# A nanobody on a Paenibacillus S24 family peptidase

The surface covered here is a patch of strands and loops, bearing aromatic, aliphatic and charged side chains, on an S24 family peptidase from an unclassified Paenibacillus. All structures and binding effects below are computed estimates, with no experiment behind them.

Target: MPCNSPFLKILYQIISSWRRNMGKFSYRATDNSMSGDRIYIGDVLIIEETQSYLPNEICAIANQSDISMLEFRRVEETETGHRLKASNIEIKEEIREHVIIVGRVVMAYRTP

Starting nanobody: EVQLVESGGGLVQAGGSLRLSCVASGIEFLSDWVAWYRQPPGNERDWVATIFNERIYYADSVKGRFTVSRDNAKNTLYLQMNSLEPEDTATYYCWDQLWAIWGQGTLVTVSS

The two are predicted to dock like this:
Amino acid sequence: MPCNSPFLKILYQIISSWRRNMGKFSYRATDNSMSGDRIYIGDVLIIEETQSYLPNEICAIANQSDISMLEFRRVEETETGHRLKASNIEIKEEIREHVIIVGRVVMAYRTP
Amino acid sequence: EVQLVESGGGLVQAGGSLRLSCVASGIEFLSDWVAWYRQPPGNERDWVATIFNERIYYADSVKGRFTVSRDNAKNTLYLQMNSLEPEDTATYYCWDQLWAIWGQGTLVTVSS
Repeated sequence: MPCNSPFLKILYQIISSWRRNMGKFSYRATDNSMSGDRIYIGDVLIIEETQSYLPNEICAIANQSDISMLEFRRVEETETGHRLKASNIEIKEEIREHVIIVGRVVMAYRTP
Repeated sequence: EVQLVESGGGLVQAGGSLRLSCVASGIEFLSDWVAWYRQPPGNERDWVATIFNERIYYADSVKGRFTVSRDNAKNTLYLQMNSLEPEDTATYYCWDQLWAIWGQGTLVTVSS
């Protein structure tokens, strides 16, 4: 995997400017959970920091046992917790009592 | 080539201290999202600590004993480990989310 891609260097410089001024950060996708939205492993996601969410947004969710390994799901509030939906049909939706939302995906870039 | 290189591991008695370093080479900068993990002998890799932007997070098992920091001028991530316990015995790895790279690890052995 080419970690020295000129595209990634340019993208990182742009993202750093956004982070400083706009409350955004980048995250390289580690799985295909949102492949129904054309987001695949290795894509660079631009995430806006927020704890709020709407049902149609793709949220970045922190894992309590490893907060650096984000999950990406659409989130709906339920009577007993939160319904988490992946757009990858191979991943079943789940109900989770507590979720830690750290942001929402606002852009995705395919890396070569 | 892009590499993360950990150093500073070794044998230490319980109650002792060690400082691990992780130096990045082949890239101009460690990203805004870096972390330490550890793999105890015969077990899976566990999360230890994360720096995300200027925020710092620790696993419950190391809070109060470990301190993570970074020096951007030296492109280096540090892990200060105090009050070491035999359960801290592991190979310690650093990780950079943006570049999607792991170090090769440095072994820490804590004797009783």

Numbering is sequential along each chain, not by an antibody scheme. Residues belong to the binder unless marked as the target's. Each variant is compared with the working design, initially the starting nanobody.

## The loops facing target Y12 and F25

Q: In CDR1, F29 rests on target Y12, while D32 hydrogen-bonds to it and forms a salt bridge with target R19. Do F29V and D32W make this a better binder?

A: No, a far worse one by prediction, with no reliable pose. Shrinking an aromatic contact or replacing a paired charge with a bulky ring could each be responsible.

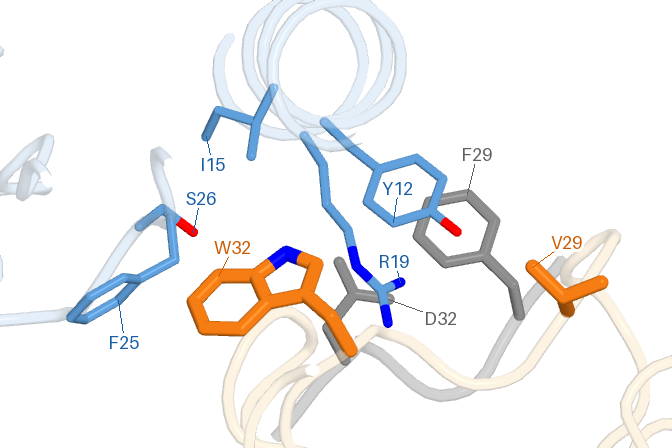
D32W and F29V near target Y12 and R19, with old side chains gray, new ones orange and target residues blue. Throughout, dashed lines are the polar contacts of just the one model drawn; only those that persist from model to model count as bonds in the text.

Q: F52 in CDR2 lies against target F25. Q97 in CDR3 contacts target Y27 and R28, hydrogen-bonding to the latter's backbone. Is the F52I, Q97W variant an upgrade or a downgrade?

A: A large predicted downgrade, without a dependable pose. Tryptophan may be too big to reproduce glutamine's backbone bond, though isoleucine could share the blame.

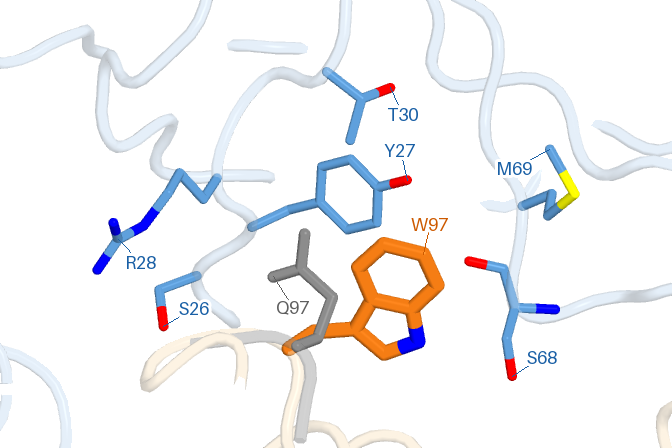
Q97W beside target Y27 and R28.

Q: I27 in CDR1 grazes target N4. L98 in CDR3 touches target Y12 and bonds through its backbone to target R28. Which way does affinity move with I27N and L98V?

A: Downward in the model, and the pose becomes uncertain. Valine branches close to the backbone and might disturb that bond, but its effect is not isolated.

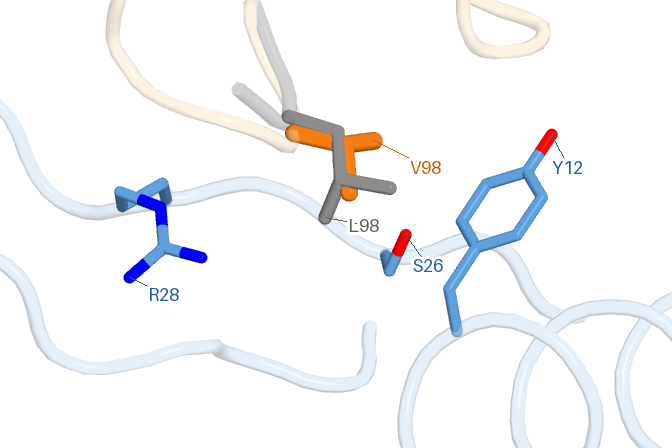
L98V near target Y12, S26 and R28.

## CDR2 and the surrounding contacts

Q: In CDR2, F52 meets target F25 and Y57 meets target I67. Would F52R and Y57F likely compromise the binder's hold?

A: Unlikely; the hold is predicted to tighten. Both contacts persist, and N53 gains a hydrogen bond to the backbone of target K24. Arginine may suit a site near the acidic target E49, and phenylalanine a nonpolar partner. Both substitutions enter the working design.

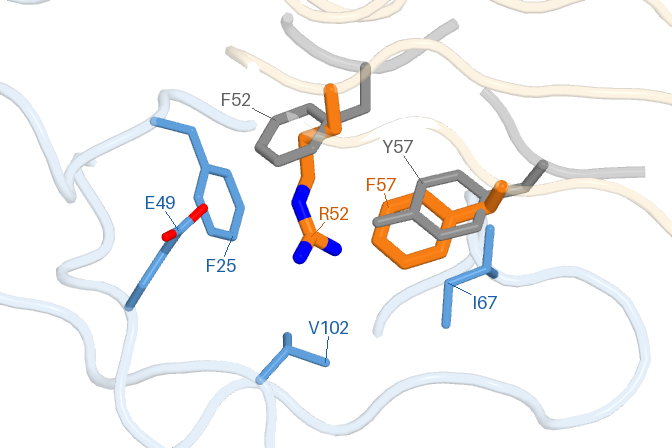
F52R and Y57F with target F25, E49 and I67.

Q: F29 now has no steady partner, and R52 leans on target F25. Do F29H and R52H improve or worsen binding?

A: Neither; the prediction looks neutral, and the working design stands. H52 still meets target F25, while H29 finds no lasting contact. The pose shifts: R55 gains bonds to the backbone of target S17 and N21, perhaps offsetting losses at N53, L98 and W99.

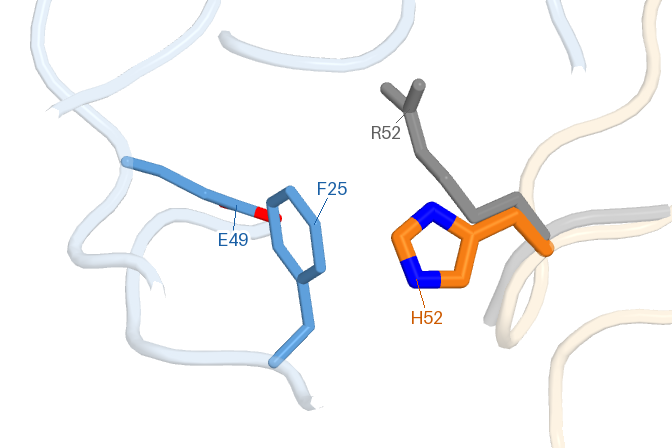
R52H near target F25 and E49, with the old binder laid onto the new pose.

Q: T50 in CDR2 hydrogen-bonds to target S68, near where R52 touches target F25. Do T50Y and R52Y yield a better binder?

A: No, the model makes it much worse and cannot place it confidently. Phenylalanine fit at 52 in the starting design, so crowding at the small T50 site is the likelier explanation.

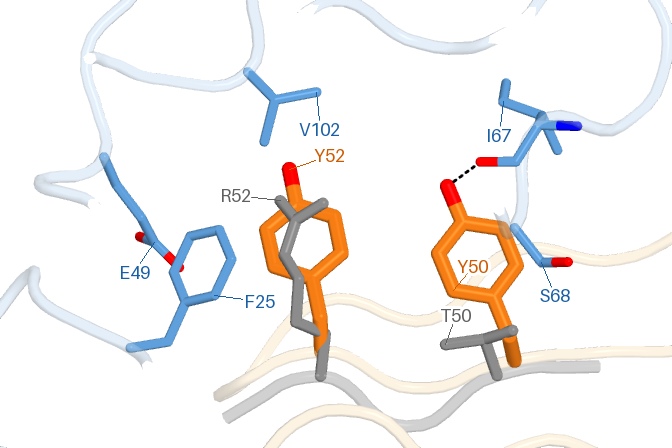
R52Y and T50Y near target F25, I67 and S68.

Q: S31 in CDR1 lacks a steady contact, whereas R55 in CDR2 forms a salt bridge with target E49. Are S31N and R55Y an upgrade or a downgrade?

A: A predicted downgrade. In a shifted pose N31 reaches target R19, but Y55 only brushes target E49, and W33 and N53 lose hydrogen bonds. Giving up the charge pair plausibly contributes.

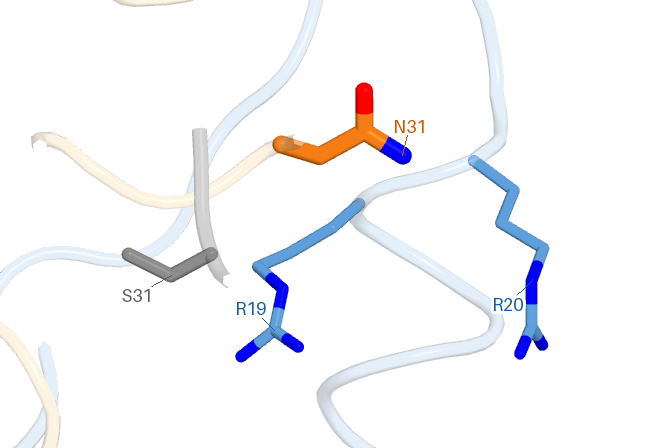
S31N near target R19 and R20, with the old binder laid onto the new pose.

Q: R52 contacts target F25, while L98 sits against target V44 and keeps its backbone bond to target R28. Where does affinity go with R52L and L98R?

A: Steeply downward, by prediction, with no trustworthy pose. A charge may be unwelcome where leucine meets nonpolar surface, although the change at 52 could also hurt.

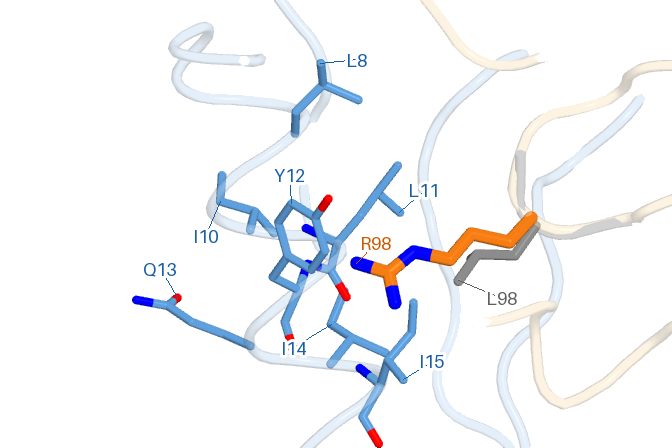
L98R near target L8, L11 and Y12, with the variant laid onto the earlier design's pose.

## The rim and the side facing target Q13

Q: D32 now just skims target R19, and W99 in CDR3 lies on target L8 and Y12. Would D32E and W99E likely weaken the hold?

A: Unlikely; the modelled hold tightens. The pose shifts, E32 hydrogen-bonds to the backbone of target S26, and R55 reaches target S17 and W18. E99 has no steady partner, so the tryptophan's contacts appear dispensable, and glutamate's extra length may help at 32. The working design takes both substitutions.

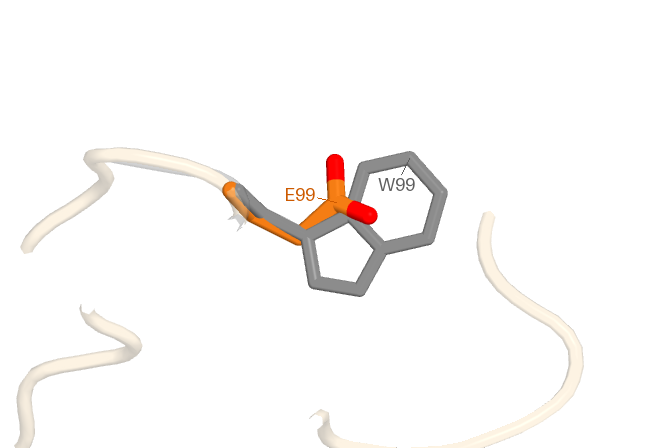
W99E, with the old binder laid onto the new pose and no target residue close enough to draw.

Q: R55 pairs with target E49, hydrogen-bonds to target S17 and N21, and touches target W18. F57 covers target Q13, I14, S17 and I67. Do R55K and F57M improve or worsen binding?

A: They worsen predicted binding greatly. The pose moves, K55 has no stable contact, and M57 keeps only target I67. Charge alone seems insufficient at 55, since lysine lacks arginine's broad hydrogen-bonding group, but losing the ring at 57 may matter as much.

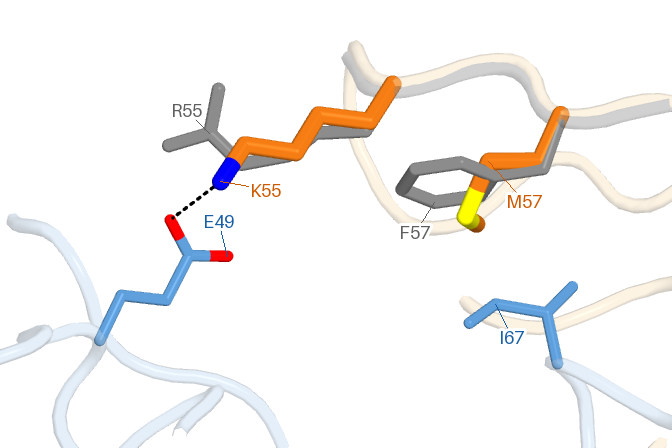
R55K and F57M near target E49 and I67, with the old binder laid onto the new pose.

Q: In CDR2, I56 brushes target Q13, and Y58 bonds to it through its own backbone. Do I56V and Y58R make a better binder?

A: No, a worse one in the model. R58 keeps the backbone bond and V56 has no steady contact. Nearby, R55 loses its bond to target S17 and some contact with target E49, suggesting an indirect effect on the loop.

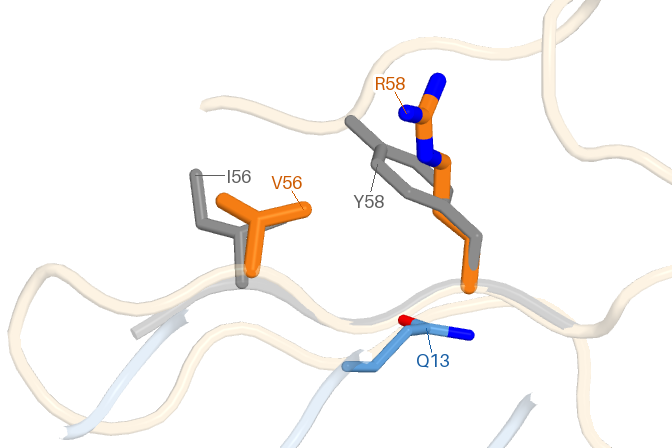
Y58R and I56V beside target Q13.

Q: E54 in CDR2 has no lasting partner, and Y58 makes its backbone bond to target Q13. Is the E54Y, Y58N variant an upgrade or a downgrade?

A: A computed downgrade. Y54 grazes target R20 and N58 preserves the bond, so the contacts do not explain the decline.

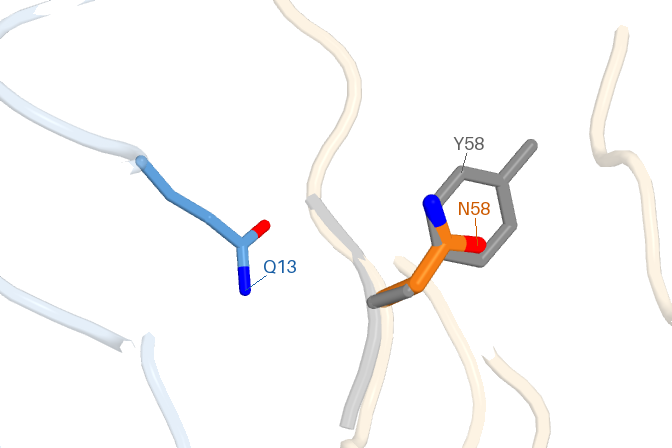
Y58N beside target Q13.

Q: F57 spans target Q13, I14, S17 and I67. L98 lies along target S26, Y27 and R28, with its backbone bond to the last. Which way does affinity move with F57Q and L98N?

A: Far downward in the prediction, leaving no credible pose. Both substitutions put polar amides where nonpolar side chains met the target, and either could be costly.

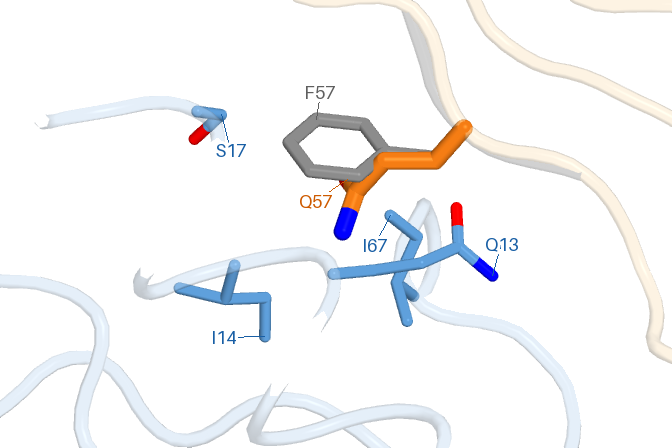
F57Q near target Q13, I14, S17 and I67, with the variant laid onto the earlier design's pose.

## The patch around target F25

Q: R52 rests on target F25 and now forms a salt bridge with target E49. A100 in CDR3 skims target R28. Would R52W and A100D likely compromise the hold?

A: Yes, the model expects so. W52 touches target F25 and V102 but cannot make the salt bridge, and R55 loses packing against target W18 and E49. D100 still only skims target R28. The large ring may unsettle its neighbors.

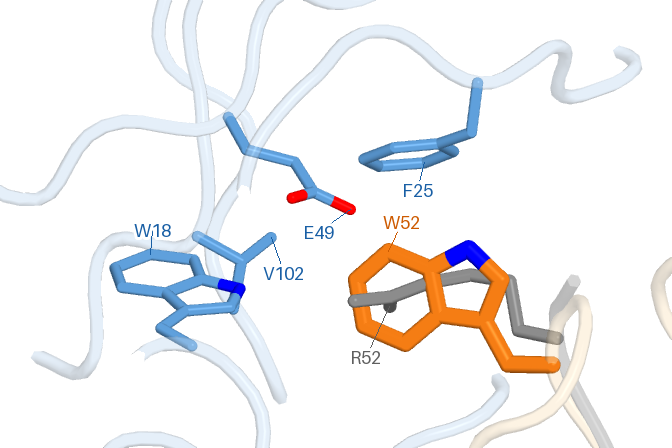
R52W among target W18, F25, E49 and V102.

Q: F29 has no steady contact. W33 in CDR1 sits against target F25, Y27, S68 and L70, hydrogen-bonding to target S68. Do F29Q and W33M improve or worsen binding?

A: They improve predicted binding greatly. M33 keeps target F25, Y27 and S68 but gives up target L70 and the hydrogen bond, while Q29 stays free. E32 now packs against target F25, T50 against target I67, and R52 against target V102. Slim, flexible methionine may let its neighbors settle closer, though neither substitution is tested alone. Both join the working design.

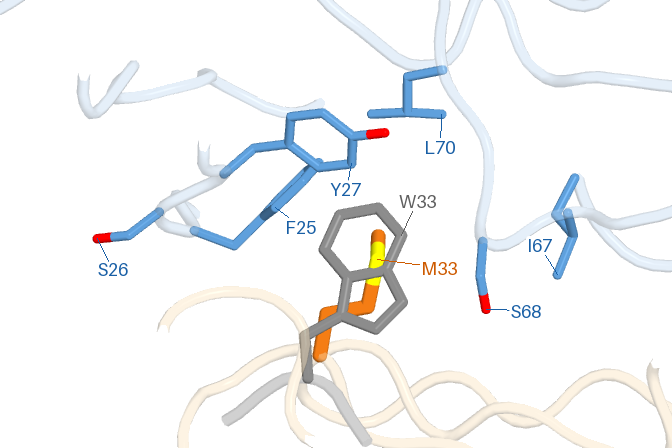
W33M among target F25, Y27, S68 and L70.

Q: E32 touches target F25, and R52 contacts target F25 and V102 while pairing with target E49. Do E32P and R52L make a better binder?

A: No, a worse one by prediction. P32 only brushes target F25 and S26, L52 keeps just target F25, and M33 loses contact with that ring. Weaker coverage of the patch and the missing salt bridge probably both contribute.

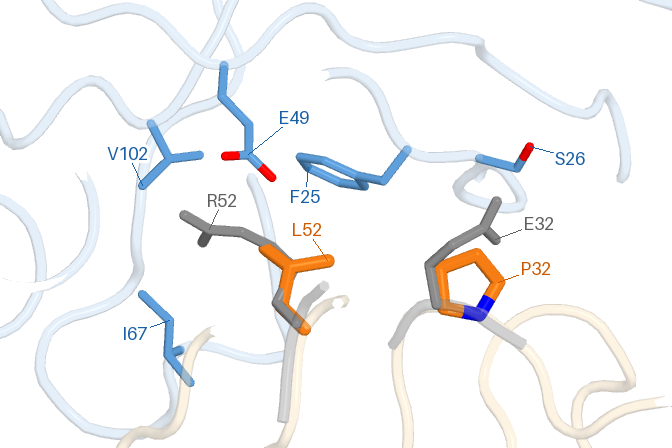
R52L and E32P near target F25, S26, E49 and V102.

## What this target wants

The best design carries F29Q, D32E, W33M, F52R, Y57F and W99E. It has a confidently modelled interface and is predicted to bind far better than the start.

Final nanobody: EVQLVESGGGLVQAGGSLRLSCVASGIEQLSEMVAWYRQPPGNERDWVATIRNERIFYADSVKGRFTVSRDNAKNTLYLQMNSLEPEDTATYYCWDQLEAIWGQGTLVTVSS

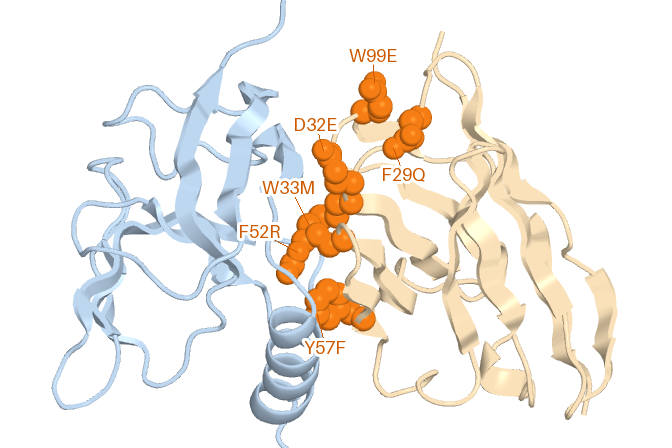
The final complex, with the target pale blue, the binder pale orange and side chains that differ from the start as orange spheres.

Because substitutions came in pairs, individual preferences are inferences. The predictions favor surrounding target F25 with long, flexible side chains: E32, M33 and R52, although histidine at 52 was tolerated in one variant. Target E49 is served by arginines at 52 and 55, and by N53, which also bonds to the backbone of target K24.

On the target's loop, Y37 hydrogen-bonds to D66. Aromatic W47 and F57 cover target I67, while W95 and the small, polar T50 meet target S68. In CDR3, Q97 and L98 hydrogen-bond with target R28, and the leucine packs against target S26 and V44. Positions 29 and 99 need no direct contact.

The predictions argue against bulky rings at 50 and 97, tyrosine or lysine at 55, losing the ring at 57, and replacing Y58 or L98.